Interviewer: The target is an anti-sigma factor antagonist from Amycolatopsis: MEALLMAPPETRPAPVTQRGIPAPRSTPAADAGAFTVDVAQPARHTLLVTVGGDVDLGTAPELSRVIGHRFRGPVTLLVLDLSEVTFLGTAGLTVLVETQQAAARRGAALRITGTGARPVERALRAAGMLHSLPAADEPAEDIVLRHVTEQHVGRAPW

The starting antibody Fv is: VH: QVQLQQSGAELVRPGASVTLSCKASGYDLTDFPVHWVKQTPVHGLEWIGTILLGSGLTAYNQKFKGKAILTAGKSSSTAYMELRSLTSEDSAVYYCTGWRNANSYWGQGTLVTVSA VL: DVVMTQTPLSLPVSLGDQASISCRSSQSILHENGETYLHWYLQKPGQSPNLLIYKVSDRASGVPDRFSGSGSGTDFTLKISRVEAEDLGVYFCSQFHRVPITFGGGTKLEIK

Co-folded model of the target and the binder:
Amino acid sequence: MEALLMAPPETRPAPVTQRGIPAPRSTPAADAGAFTVDVAQPARHTLLVTVGGDVDLGTAPELSRVIGHRFRGPVTLLVLDLSEVTFLGTAGLTVLVETQQAAARRGAALRITGTGARPVERALRAAGMLHSLPAADEPAEDIVLRHVTEQHVGRAPW
Amino acid sequence: QVQLQQSGAELVRPGASVTLSCKASGYDLTDFPVHWVKQTPVHGLEWIGTILLGSGLTAYNQKFKGKAILTAGKSSSTAYMELRSLTSEDSAVYYCTGWRNANSYWGQGTLVTVSA
Amino acid sequence: DVVMTQTPLSLPVSLGDQASISCRSSQSILHENGETYLHWYLQKPGQSPNLLIYKVSDRASGVPDRFSGSGSGTDFTLKISRVEAEDLGVYFCSQFHRVPITFGGGTKLEIK
Repeated sequence: MEALLMAPPETRPAPVTQRGIPAPRSTPAADAGAFTVDVAQPARHTLLVTVGGDVDLGTAPELSRVIGHRFRGPVTLLVLDLSEVTFLGTAGLTVLVETQQAAARRGAALRITGTGARPVERALRAAGMLHSLPAADEPAEDIVLRHVTEQHVGRAPW
Repeated sequence: QVQLQQSGAELVRPGASVTLSCKASGYDLTDFPVHWVKQTPVHGLEWIGTILLGSGLTAYNQKFKGKAILTAGKSSSTAYMELRSLTSEDSAVYYCTGWRNANSYWGQGTLVTVSA
Repeated sequence: DVVMTQTPLSLPVSLGDQASISCRSSQSILHENGETYLHWYLQKPGQSPNLLIYKVSDRASGVPDRFSGSGSGTDFTLKISRVEAEDLGVYFCSQFHRVPITFGGGTKLEIK
């Protein structure tokens, strides 16, 4: 049963050698920007996944696992909110692409909000992906409410 | 099918607040969206905001943030709109409306008159 | 915001005439799913708005076939092939492609 969080992130300060050593983060600073993922269901068959902190080689697997688990159930809309992301690396970009592919295979809509956050925008620009993901320039709640209304407008009772 | 029944007309003084209600009846109103719409001769129809009955999720027209507050009853299938700090510009007919199964349903409207 | 502009504001007709009402959006409202969430309502005197046409051209239940809708992108038209007395009132278009939901200013259909 994977409903519970996996092992907590490392809480000890990373070693800093240094002398000016770049680098390794302390646990308090990492906790202040620590990776988070929250899943909510704001309406039936909708998912809101809110991501904060760094999405990198160490954290992207957890994001991928959380999203993949929820795609086992019925989903018509997934909203990824990246507005609190502080870093988005190549591993995180890969999760976004894989999520888009998974949503397409299921006929679910994917919308990604918060792509205007500086770290996210820079990562997408650097990867040449500014226009290849279903980015939305609007709050997650607006996206959900529009989706729910459109489902009622455009579909016969199934 | 859905029916929307709105609360009765309100005569209120400037500076007061008022709460309007919209009771939805019908089968399986989980996630039923209730849109609130203001109608005046000057501005026509203006969307205020929307609330989902089951979850209480809301979205607002930026023009009405701070003026209108949308809530929903937990078990009564009723949406509420509070209008705060009323002025004569808030005098209008207020509708609730929603979509279900390719149909649009409208309440009968609630007249709010703000008079000194 | 998507601005919806209706013309004319007032449309005097004789019973039996054809009527045509235009609605223009300030930007395309074609959804990526291929649908267009452009709807037409009639508000008869003293009544709430009632749905006539949804998604550009689909008639709501119980709406006579003398009402038809057409258009795409930014330009939309409601036509009434033979106006009857029960058709009098104010017609509104609306879009729900983007938040905020917006309405046209209305077209009053009235007898000459």

Designer: All structures and binding outcomes here are computed predictions, not measurements.

Interviewer: Numbering each chain sequentially, the first round pairs VL Y37R with VL Y54W. VL Y37 rests against target E150 and V153, while framework residue VL Y54 only grazes V153. What happens?

Designer: Predicted affinity decreases sharply. The arginine forms a salt bridge with target E150 but leaves V153, and the tryptophan meets target A156. The binder shifts, and VH L52 and L57 lose target L145. Those losses may outweigh the new charge pair, though neither mutation can be blamed alone.

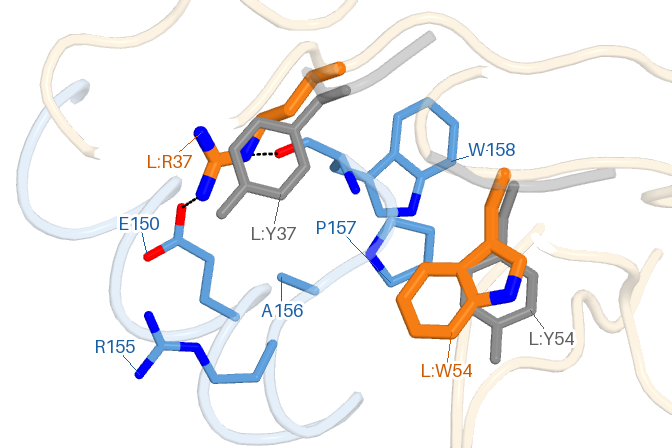
VL Y37R and Y54W near target E150, R155, A156, P157 and W158, with the old binder laid onto the new pose, old side chains gray, new ones orange and target residues blue. Here and below, any dashes link polar atoms that lie close in one sampled model; the text goes by what most predictions agree on, which may be fewer bonds.

Interviewer: What about VL F96Q, in CDR-L3? The phenylalanine lies against target T149.

Designer: It is a far poorer predicted binder, with no reliable placement on the target. Trading a ring for a polar amide may remove support that this version of the interface needs.

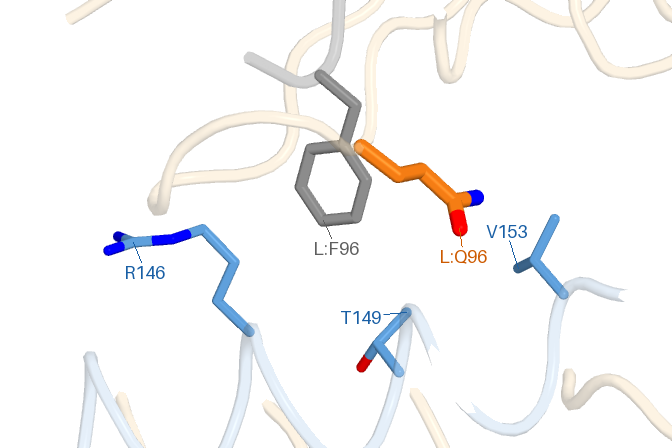
VL F96Q with target R146, T149 and V153.

Interviewer: VH N101D puts a negative charge in CDR-H3. The asparagine touches target P157 and shares a backbone hydrogen bond with target H152.

Designer: Predicted affinity is about the same, so the starting design remains the incumbent. The P157 contact goes, but the bond survives, plausibly because it needs no particular side chain.

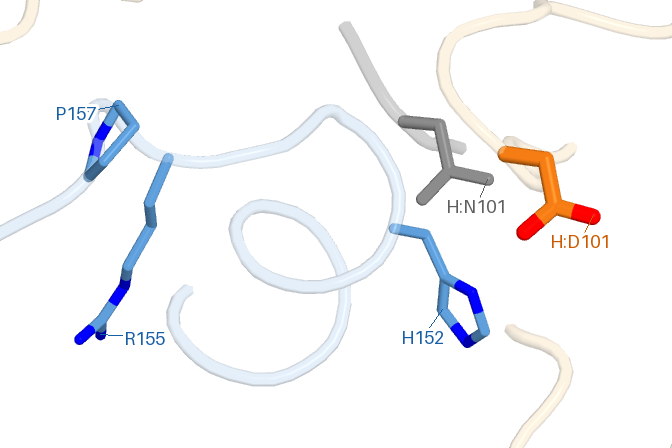
VH N101D with target H152, R155 and P157.

Interviewer: And VH H35K, where the CDR-H1 histidine sits against target T149?

Designer: The modelled interaction gets much weaker, and no dependable pose emerges. A long, charged lysine may fit badly where a compact ring meets the target's helix.

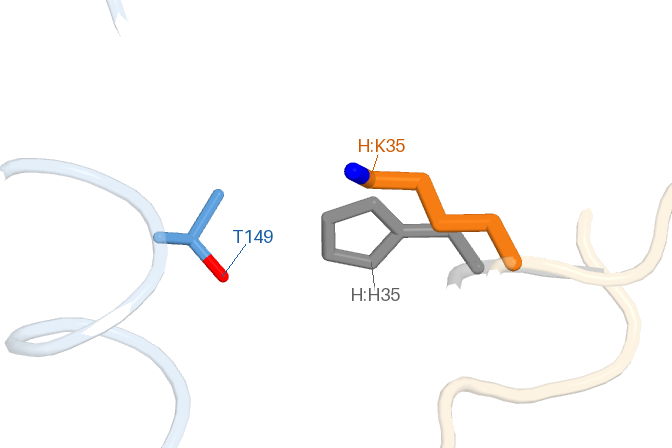
VH H35K with target T149.

Interviewer: Next is VL H31S, in CDR-L1. This histidine only brushes target R111 and E150.

Designer: Predicted affinity increases, and this design becomes the incumbent. The serine makes only glancing contact with E150. A small polar residue may sit more easily beside those charged side chains, but the contacts don't really explain the gain.

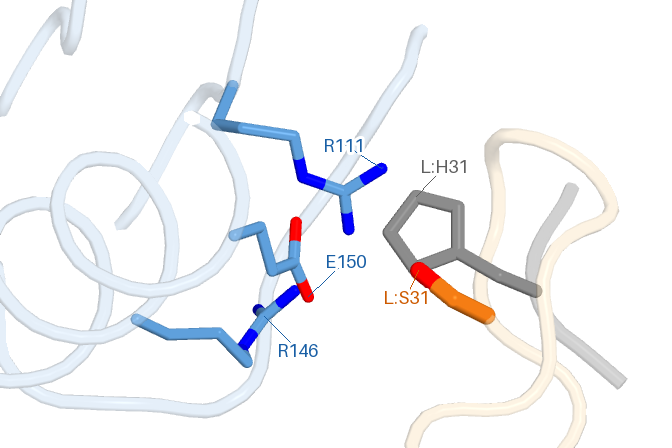
VL H31S with target R111, R146 and E150.

Interviewer: With that serine carried forward, VL Y37W enlarges the ring lying on target E150 and V153. How does it fare?

Designer: It is a poorer predicted binder. Tryptophan keeps both contacts and adds a hydrogen bond to E150, but VH L52 and L57 lose target L145, and VH D31 loses its packing against target R44. The extra bulk may unsettle the fit elsewhere.

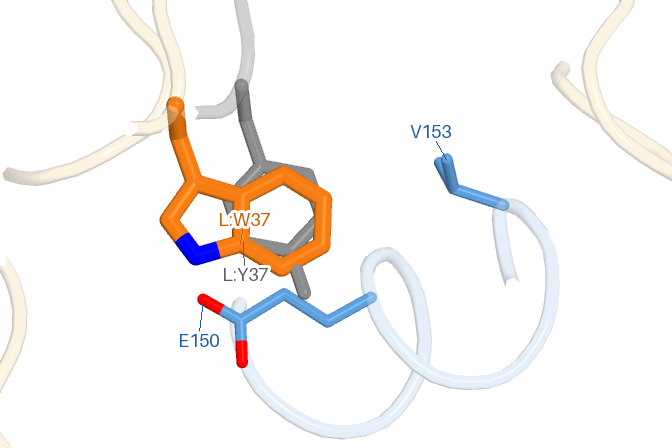
VL Y37W with target E150 and V153.

Interviewer: What does VH N101W do? In the incumbent, the asparagine's backbone bonds to that of target H152.

Designer: The modelled interaction hardly changes in strength, so the incumbent stands. Tryptophan keeps that bond, adds a backbone bond to target G154 and lies along target R155, A156 and P157. VL S31 and H97 gain hydrogen bonds to target E150. However, VH L52 and L57 lose target L145, and VH A102 loses its bond to H152, so gains and losses may cancel.

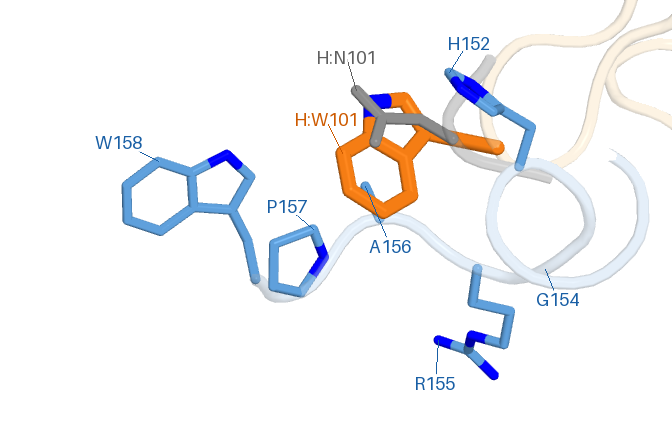
VH N101W with target H152, G154, R155, A156, P157 and W158.

Interviewer: VL F96D replaces the ring against target T149 with a short acid. What follows?

Designer: A large decrease in predicted affinity. Aspartate scarcely reaches target T149 and V153. Nearby, VL H97 loses a hydrogen bond to target R146, and VL R98 a salt bridge to target E138, while VH L57 leaves target L145. Lost packing and a poorly accommodated charge may both contribute.

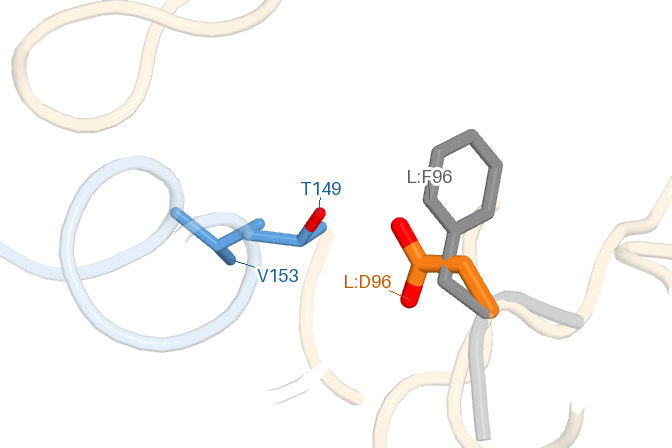
VL F96D with target T149 and V153.

Interviewer: How about VH A59E, in CDR-H2? The alanine touches target L145.

Designer: This is a much poorer predicted binder, and its position on the target is uncertain. Glutamate probably crowds the leucine while bringing negative charge near target E141 and D142.

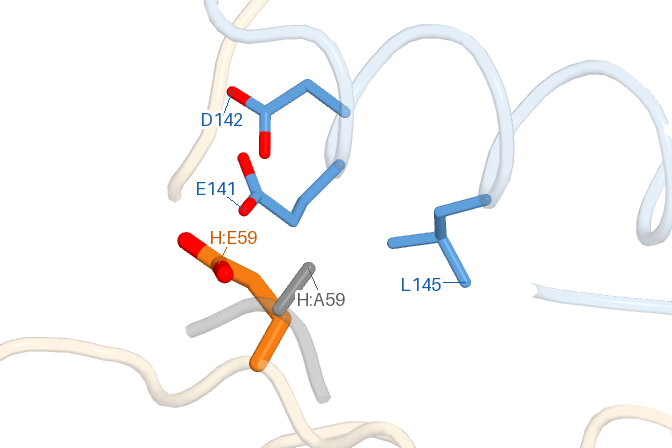
VH A59E with target E141, D142 and L145.

Interviewer: This round combines VH D31L and VL S31R. The aspartate contacts target A43 and R44 and hydrogen-bonds to the R44 backbone, while the serine skims target E150.

Designer: The modelled interaction gets far weaker, leaving no trustworthy pose. Leucine cannot make the aspartate's side-chain hydrogen bond, and arginine may be repelled by target R111. Either mutation, or both, could be responsible.

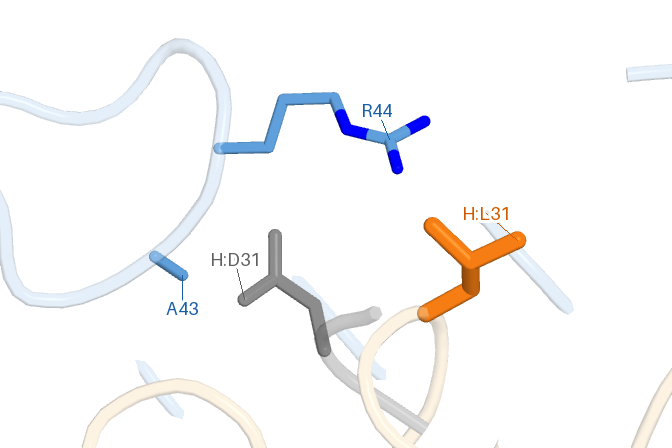
VH D31L with target A43 and R44, the variant laid onto the earlier design's pose.

Interviewer: Now VH R100L comes with VL F96Q. The arginine only grazes target H152, and the phenylalanine still rests on target T149.

Designer: The pair makes a better predicted binder, so both join VL H31S in the incumbent. Leucine packs against H152, while glutamine just brushes target E150. VH D31 gains a salt bridge with target R44, and VH P33 settles onto target V148 and T149. In exchange, VH L52 loses V148, VH A59 loses target L145, and VL R98 loses its salt bridge.

Interviewer: How does that square with VL F96Q alone?

Designer: Its effect seems to depend on its surroundings. Closer VH packing may make the ring dispensable. But VH R100L never appears alone, and VL S31 is also present now, so neither new mutation can take the credit.

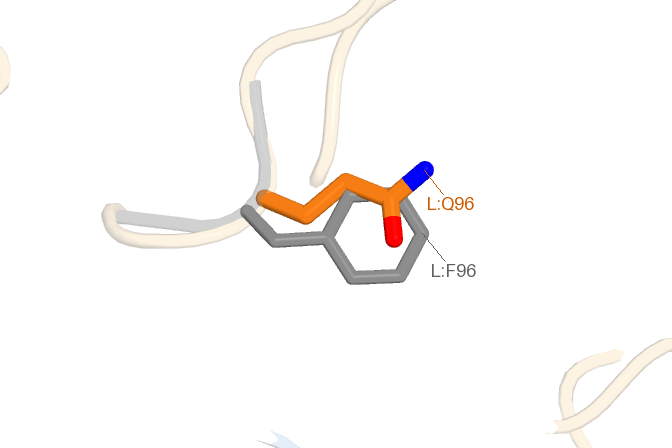
VL F96Q, with the old binder laid onto the new pose and no target residue close enough to draw.

Interviewer: On that incumbent, VH L52V shortens a CDR-H2 side chain touching target A43 and L145. What is the result?

Designer: Predicted affinity decreases greatly. Valine holds no lasting contact with the target. VH L57 also loses L145, and target T149 loses its hydrogen bond with VH H35 and its packing with VH W99. Although VH A59 regains L145, leucine's reach appears important for seating the helix.

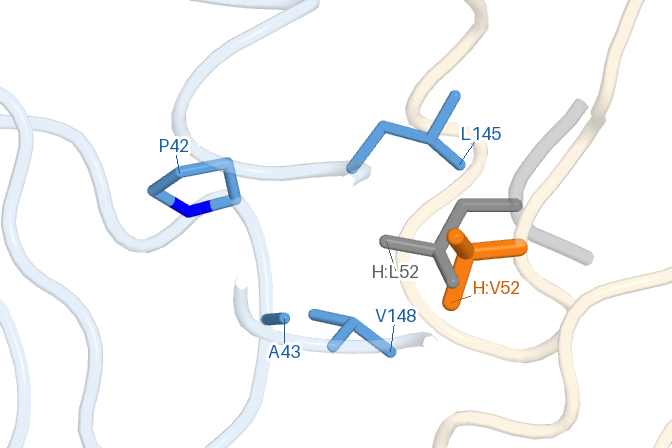
VH L52V with target P42, A43, L145 and V148.

Interviewer: What of VH A102G with VL I29V? The alanine touches target A156 and bonds backbone to backbone with target H152. The isoleucine has no consistent target contact.

Designer: Predicted affinity is essentially level, and neither mutation is kept. Glycine retains the bond but loses A156, and valine likewise makes no stable contact. VH W99 gains H152, while it and VH P33 lose target T149. The alanine's methyl group seems to matter little, at least in this pairing.

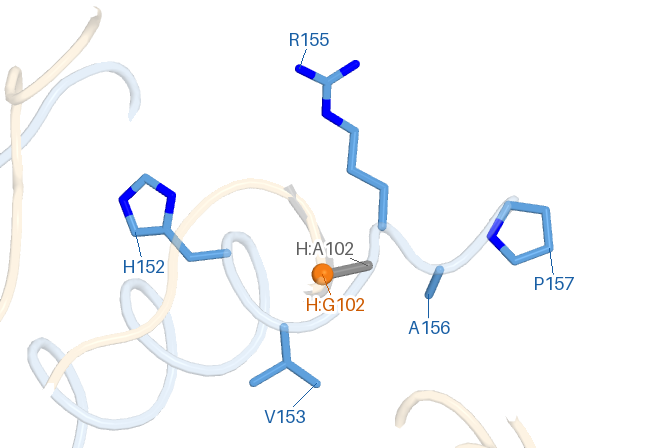
VH A102G with target H152, V153, R155, A156 and P157.

Interviewer: VH L57I changes the branching of a side chain lying across target E141, V144 and L145. How does that go?

Designer: The modelled interaction gets much weaker. Isoleucine keeps E141 and L145 but trades V144 for target P42. The binder moves, and VH P33 and H35 lose target T149. Branching closer to the backbone probably suits this surface less well, despite the similar hydrophobicity.

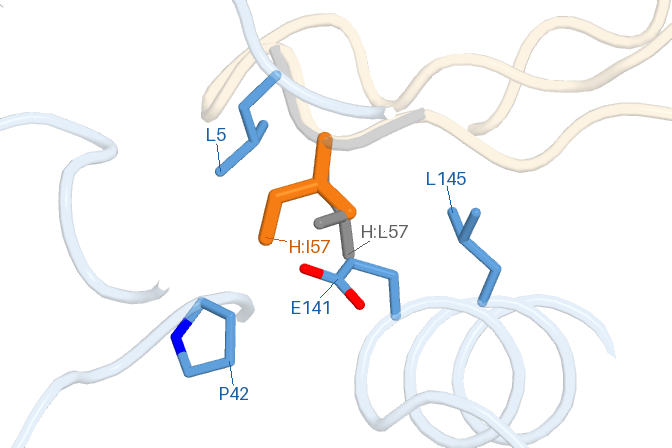
VH L57I with target L5, P42, E141 and L145, the old binder laid onto the new pose.

Interviewer: And VH N101D on the present incumbent, where the asparagine hydrogen-bonds to target R155?

Designer: This time it is a poorer predicted binder. Aspartate makes backbone bonds to target H152 and G154, but the R155 bond goes. Despite some gains elsewhere, VH D28 loses its salt bridge with target R44, VH D31 its bond to H152, and VH H35 its bond to target T149. The asparagine's changed role may explain why a previously neutral mutation now has a cost.

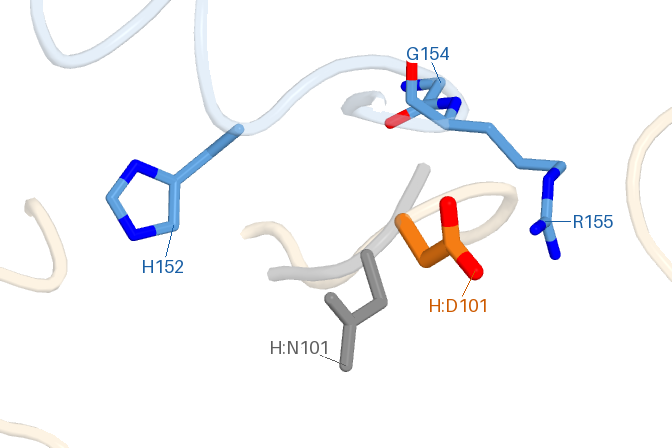
VH N101D with target H152, G154 and R155.

Interviewer: Which design comes out best overall?

Designer: The one carrying VH R100L, VL H31S and VL F96Q. It is a far better predicted binder than the start, with a confidently modelled interface: VH: QVQLQQSGAELVRPGASVTLSCKASGYDLTDFPVHWVKQTPVHGLEWIGTILLGSGLTAYNQKFKGKAILTAGKSSSTAYMELRSLTSEDSAVYYCTGWLNANSYWGQGTLVTVSA VL: DVVMTQTPLSLPVSLGDQASISCRSSQSILSENGETYLHWYLQKPGQSPNLLIYKVSDRASGVPDRFSGSGSGTDFTLKISRVEAEDLGVYFCSQQHRVPITFGGGTKLEIK

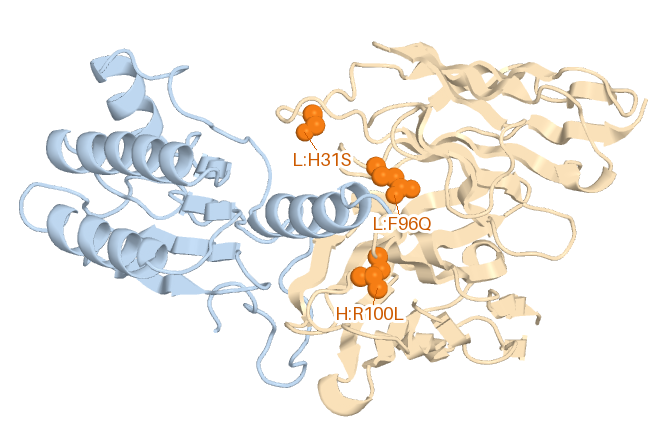
The whole final complex, target pale blue and binder pale orange, with side chains that differ from the start as orange spheres.

Interviewer: So what does this target want from a binder?

Designer: The predictions favor close, mostly nonpolar packing along the target helix from E141 to G154. That means leucines at VH 52 and 57 around target L145, a small residue at VH 59, and VH P33, H35 and W99 around target T149. Tyrosine at VL 37 covers target E150 and V153, with a small serine nearby at VL 31. Leucine at VH 100, against target H152, is favored together with glutamine at VL 96.

Polar contacts frame that core: acidic VH D28 and D31 pair with target R44, VL E32 pairs with target R111, and VH N101 and the VH A102 backbone bond to target R155 and H152, respectively.

The predictions disfavor new charges at VH 35, VH 59 or VL 96, a larger ring at VL 37, and beta-branched replacements for the two CDR-H2 leucines. They also give little reason to pursue new contacts at the edge when the hold on target L145 or T149 loosens in return.